Changes to a minibinder against an archaeal ArsR-type protein

The starting design is a 64-residue helical minibinder that lays its second and third helices, and the loop between them, against an HTH arsR-type domain-containing protein from Methanomicrobia.

Target sequence, possibly one domain of the protein: MAHIEKVVKALNSETRRKILRILAEEPKTVKEVAETLRKSYSINLEYRESVFKALERLVEAELVEKHHEKGRGVVYKLKKKEIIVDLTEEEVR

Starting binder: LSPMAKRILADLDRWKVEIRSGELSASEAYQKNIEIQKNDFTLEEFRAVDAKIRQVIAVIRANQ

Modelled complex:
């Protein structure tokens, strides 16, 4: 279970929410996420490092997971499509 | 572990030191981590490399 504060902070970004929508369609590399943000959302992040930082924040919040695919490298995949907030424990599952 | 994975793991350890000393910038360190993602790793190698990538990110954030 992820800490509620970490999940809330991860979701408090329009760009990170759009990344989640992108990954809901299919798993993607950093490069592919950056390309989709540019083409589909008119978001041109100056460096892939900004996309990488956003993806890693989503991984830390346990909303996204990383896999390795031979010949493709590191691929990010949506880990869950919905979250449940436990108000008594202040946890997200 | 392959020679390539051993070299990458050593690089990641060194980069944590260089970030703390100021010899390596946050931007340079992020770019290096992204380039590592392109390599073909076994599952064991990927897990070890990913753990150190997370350590590098933590060092970057602590140094800001």
């Amino acid at each position: 279970m992820a800490h509620i504060e970490k999940v809330v902070k991860a979701l408090n970004s329009e760009t990170r929410r759009k990344i989640l929508r992108i990954l809901a369609e299919e798993p993607k590399t950093v490069k592919e996420v950056a390309e989709t943000l540019r083409k589909s959302y008119s978001i041109n992040l100056e460096y892939r490092e900004s996309v990488f930082k956003a993806l890693e924040r989503l991984v830390e919040a346990e909303l996204v997971e990383k896999h390795h695919e031979k010949g493709r490298g590191v691929v990010y995949k949506l880990k869950k499509k919905e979250i449940i907030v436990d108000l008594t424990e202040e946890e997200v599952r | 572990l392959s020679p390539m994975a051993k070299r990458i793991l050593a690089d990641l350890d060194r980069w944590k030191v260089e970030i703390r000393s100021g010899e390596l910038s946050a931007s340079e360190a992020y770019q290096k981590n992204i380039e590592i993602q392109k390599n073909d790793f076994t599952l064991e190698e990927f897990r070890a490399v990913d753990a150190k990538i997370r350590q590098v990110i933590a060092v970057i954030r602590a140094n800001q």

Binder helix 2 rests on the target helix carrying R48, E49 and F52. The loop follows the target's hairpin around H68, and helix 3 runs from that hairpin across to target E60. All structures here are computer models, and every effect on binding is predicted from them rather than measured.

1. F41->Y is expected to help and gives the first new working design. In the binder's loop, either ring lies against target H68 while the backbone hydrogen-bonds to the same residue. The added hydroxyl finds no new partner, so the contacts leave the gain unexplained.

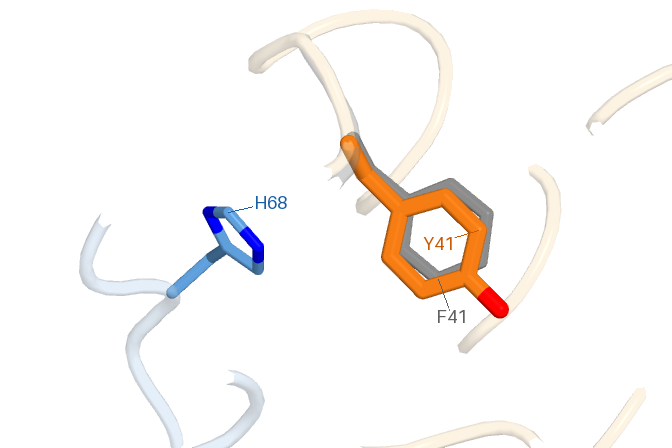
Binder F41->Y beside target H68, with the old side chain gray, the new one orange and the target blue. Here and below, any dashes link polar atoms that lie close in one sampled model; the text follows the consensus of the predictions, so the two can differ.

2. R61->A, in helix 3, is inferior by the score and is dropped. The arginine forms a salt bridge with target E60 while sitting near the positive target R57. Alanine reaches neither, which suggests that the bridge is worth more than the repulsion costs.

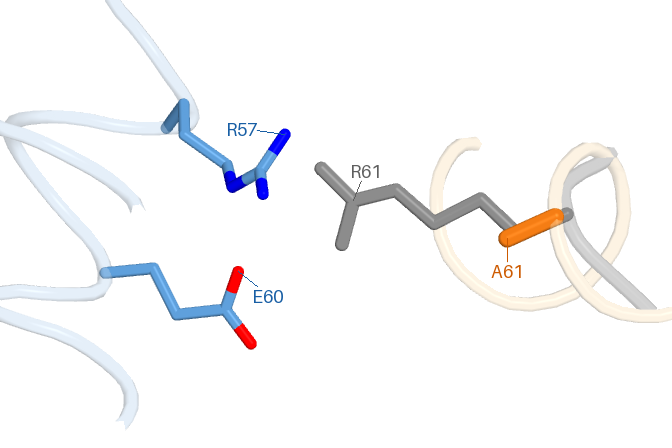
Binder R61->A with target R57 and E60.

3. K38->W/F46->Y is expected to hurt badly. Binder K38 lies near the like charge of target R48, and binder F46 nestles against target K66, H67, H68 and V74. With both enlarged, the binder cannot be placed reliably. The indole or the hydroxyl may not fit, but their effects cannot be separated.

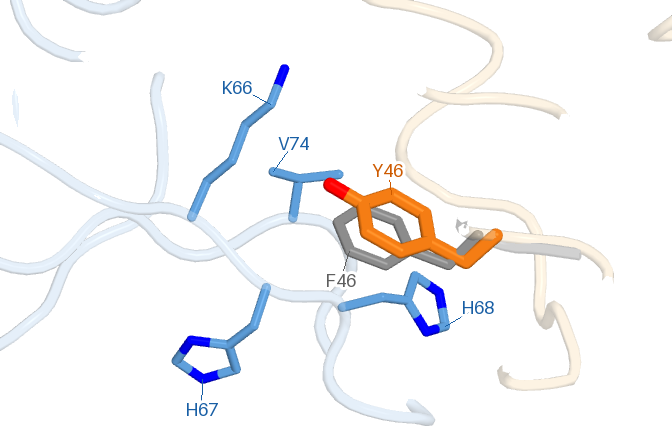
Binder F46->Y with target K66, H67, H68 and V74.

4. By the score, R61->I is inferior to the working design. Isoleucine offers more hydrophobic surface than alanine, yet it too makes no lasting contact. Loss of the salt bridge to target E60 is again the likely cost, and arginine stays.

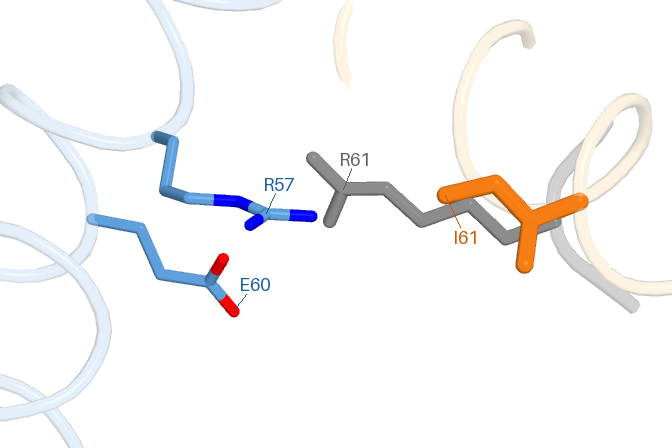
Binder R61->I with target R57 and E60.

5. Q37->L is far inferior by the score. In helix 2, the glutamine touches target F52 and V74, shares a backbone hydrogen bond with that valine, and hydrogen-bonds to target Y76. Leucine has similar bulk but no polar tip, and the variant's docking becomes uncertain. The amide probably helps to locate the helix.

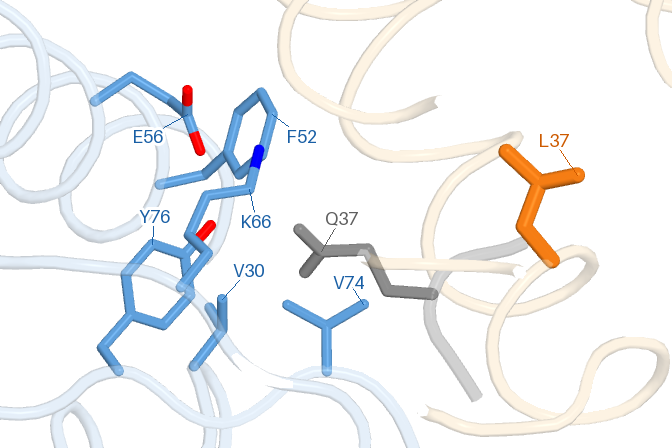
Binder Q37->L, laid onto the earlier pose, with target V30, F52, E56, K66, V74 and Y76.

6. Together, I34->T/K38->I is expected to hurt greatly. Binder I34 fits against target R48, E49 and F52, and the smaller, polar threonine would plausibly cover them poorly. Removing the lysine's charge near target R48 does not rescue the pair. The model settles on no dependable arrangement, so either change could be responsible.

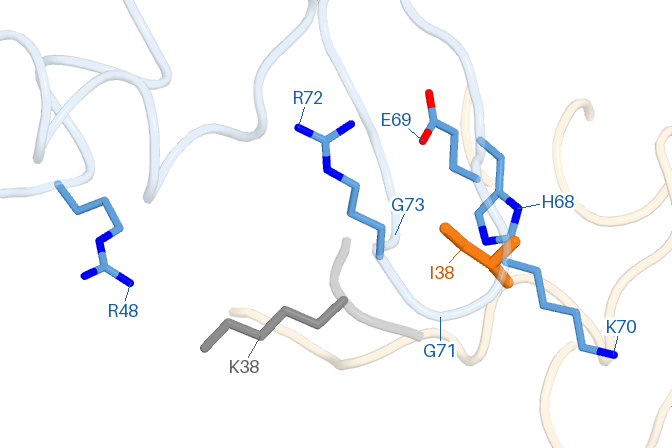
Binder K38->I, laid onto the earlier pose, with target R48 and H68 through G73.

7. W15->Y/Q31->N is superior by the score, and both changes join the working design. Binder position 15, in helix 1, has no steady contact before or after. Binder Q31 only grazes target E49, whereas the shorter asparagine hydrogen-bonds to both target R48 and E49. Binder E35 also gains a salt bridge to target R48, and binder Q37 a hydrogen bond to target K66. This polar network points to the asparagine, though it is not tested alone.

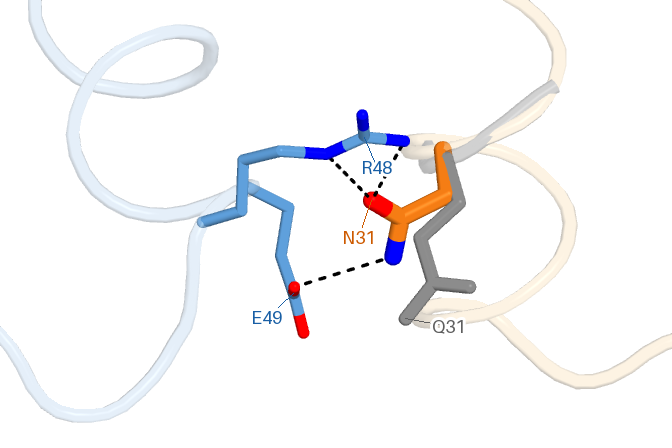
Binder Q31->N with target R48 and E49.

8. F46->L/D50->Q is expected to hurt severely. These helix 3 residues face the target's strands: the ring covers K66 through H68 and V74, and the aspartate lies against K66 in a salt bridge. With aromatic surface and negative charge removed at once, no trustworthy binding mode emerges, perhaps because helix 3 loses its hold.

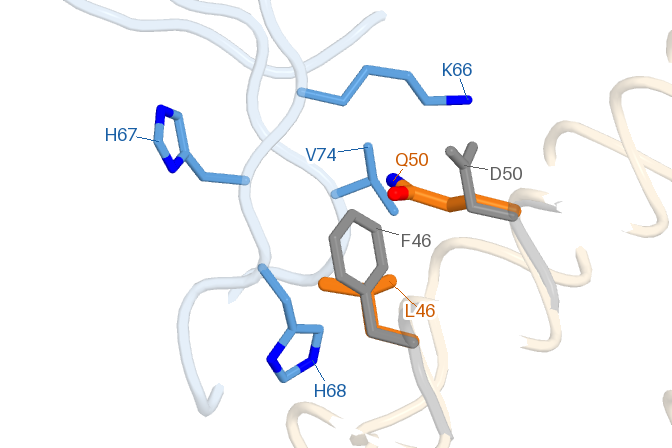
Binder F46->L/D50->Q, laid onto the earlier pose, with target K66, H67, H68 and V74.

9. N31->F/N39->T comes out far inferior by the score. Threonine preserves the loop's backbone bond to target H68, but phenylalanine gives up the hydrogen bonds to target R48 and E49 and gains no stable packing. Target K66 also loses its hydrogen bond with binder Q37 and its packing with binder D50. The broken polar network is the likelier cause.

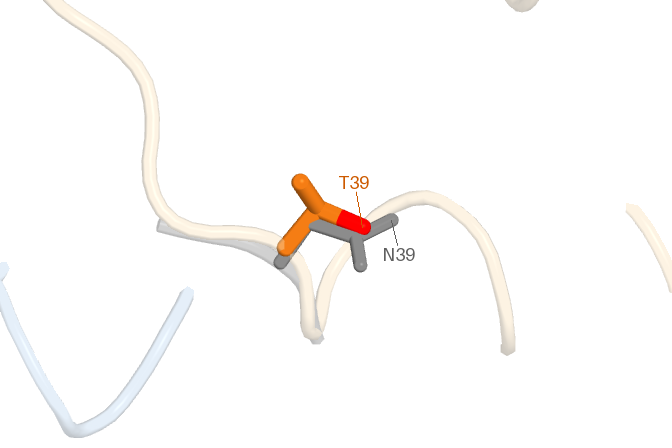
Binder N39->T, with no target residue near enough to be drawn.

10. Y30->M/N39->D is expected to hurt substantially. Methionine meets the same target residues as the tyrosine, E49, F52 and K53, and aspartate keeps the backbone bond to target H68. The visible losses lie elsewhere, as binder Q37 stops bonding to target K66 and binder D50 stops packing against it. The binder may shift subtly, but the local contacts do not explain the result.

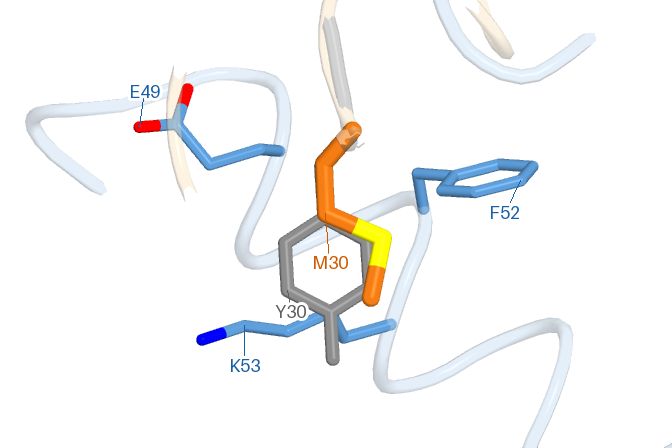
Binder Y30->M with target E49, F52 and K53.

11. N33->L/Y41->F is expected to help, and the pair is carried forward. Binder position 33 touches target F52 either way, but leucine is a more natural partner for a phenyl ring than an amide is. Binder position 41 keeps its contacts with target H68. Since tyrosine is preferred there in trial 1, leucine plausibly supplies the gain, although no variant isolates it.

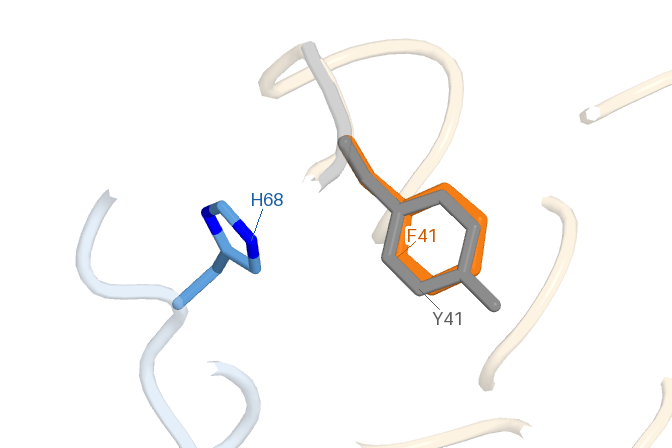
Binder Y41->F with target H68.

12. D40->H, in the loop, is much inferior by the score. Aspartate leans on target K70 and hydrogen-bonds to the backbone of target G71. Histidine keeps that bond but packs against the glycine instead, and binder F46 loses touch with target H67. A small acid probably suits this turn, which carries the target's basic K70 and R72.

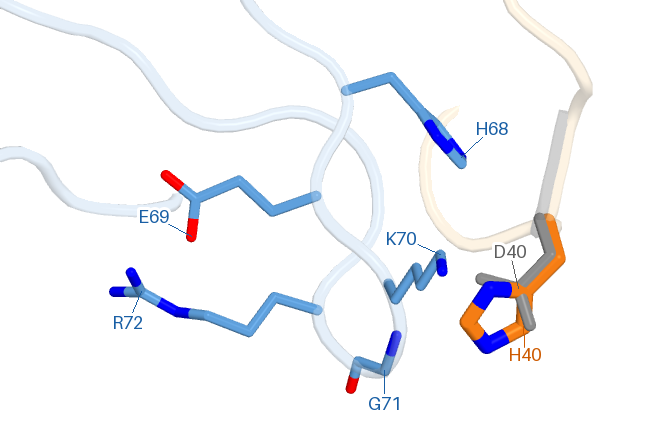
Binder D40->H with target H68 through R72.

13. D40->Q/F41->S is expected to hurt heavily. The original pair engages target K70, G71 and H68, whereas the replacements merely brush H68. Even the unchanged binder N39 loses its backbone bond to that histidine. The loop's side chains seem to hold its backbone in register with the hairpin.

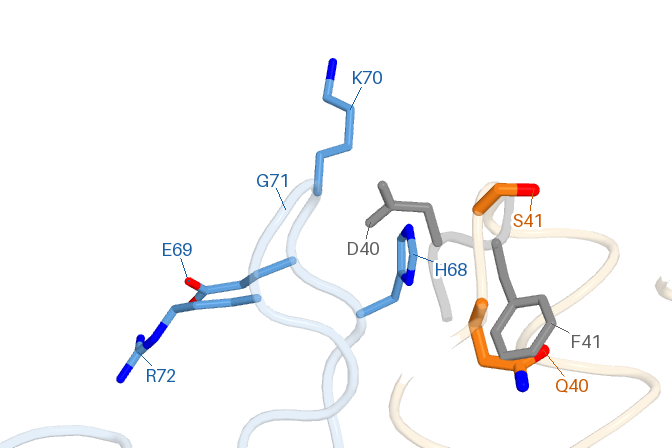
Binder D40->Q/F41->S with target H68 through R72.

14. By the score, N31->W/L33->W is far inferior. Tryptophans replace both the hydrogen-bonding partner of target R48 and E49 and the leucine on target F52, and the binder's position is left in doubt. Two indoles may be too much bulk where the helices meet.

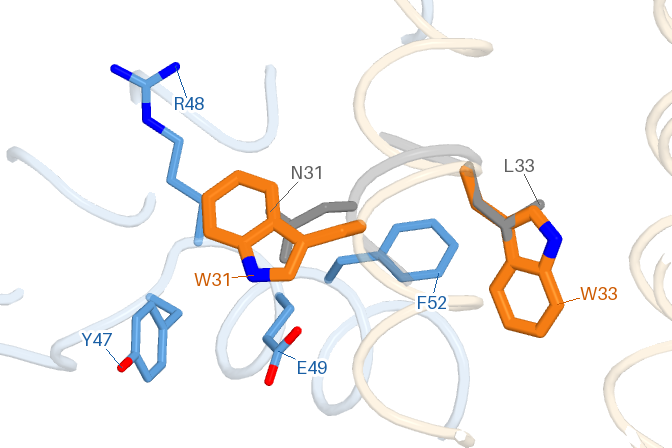
Binder N31->W/L33->W with target Y47, R48, E49 and F52.

15. N31->D/R61->W is expected to hurt. Aspartate forms a salt bridge with target R48 but loses the bond to target E49, whose charge it now shares. Tryptophan lies on target R57 and E60, replacing a salt bridge with packing. Both make contacts, yet each sacrifices a polar interaction, and either loss could explain the decline.

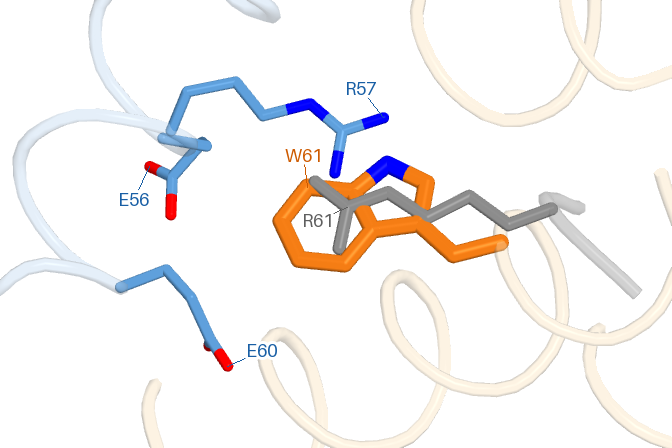
Binder R61->W with target E56, R57 and E60.

16. N31->Q/L33->N, which restores two starting residues, is far inferior by the score. Glutamine again only skims target E49, and asparagine returns a polar group to target F52. Binder E35 loses its bridge to target R48, while target K66 loses the bond from binder Q37 and the packing from binder D50. Binder Y15 is still present, so it appears unable to sustain that network alone.

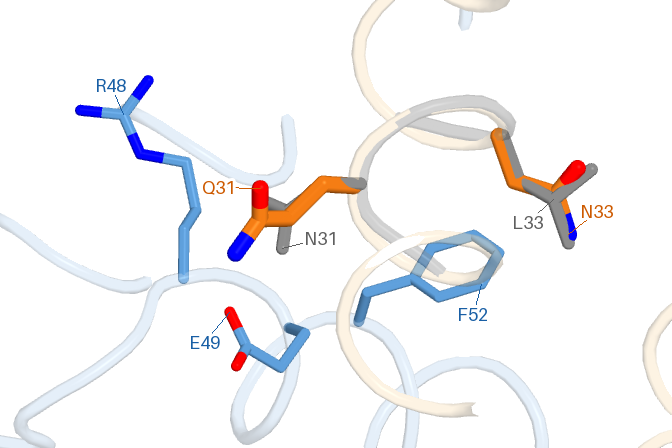
Binder N31->Q/L33->N with target R48, E49 and F52.

The best design is that of trial 11, which differs from the start by W15->Y/Q31->N/L33 in place of asparagine. It is far superior to the start by the score, and its interface is modelled with confidence.

Final binder: LSPMAKRILADLDRYKVEIRSGELSASEAYNKLIEIQKNDFTLEEFRAVDAKIRQVIAVIRANQ

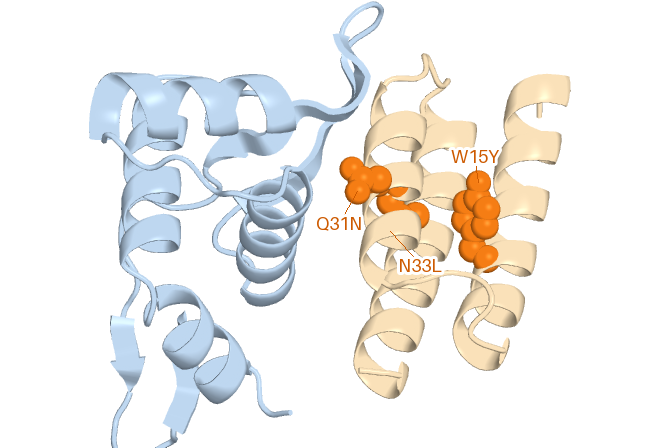
The final complex, with the target pale blue, the binder pale orange and side chains that differ from the start as orange spheres.

Against the target helix, the predictions favor hydrophobic cover for target F52 from binder Y30, L33 and I34, flanked by two amides. Binder N31 spans the oppositely charged target R48 and E49, supported by the acidic binder E35, and binder Q37 reaches target K66, V74 and Y76. Along the hairpin, they favor aromatic rings at binder positions 41 and 46, and aspartates at binder positions 40 and 50 facing target K70 and K66. Binder R61 supplies the positive partner for target E60.

The predictions argue against trading these polar partners for hydrophobic groups, crowding helix 2 with tryptophan, or shrinking the rings on the hairpin. The case is firmest for binder Q37, D40 and R61, each changed alone, while most other preferences rest on paired changes.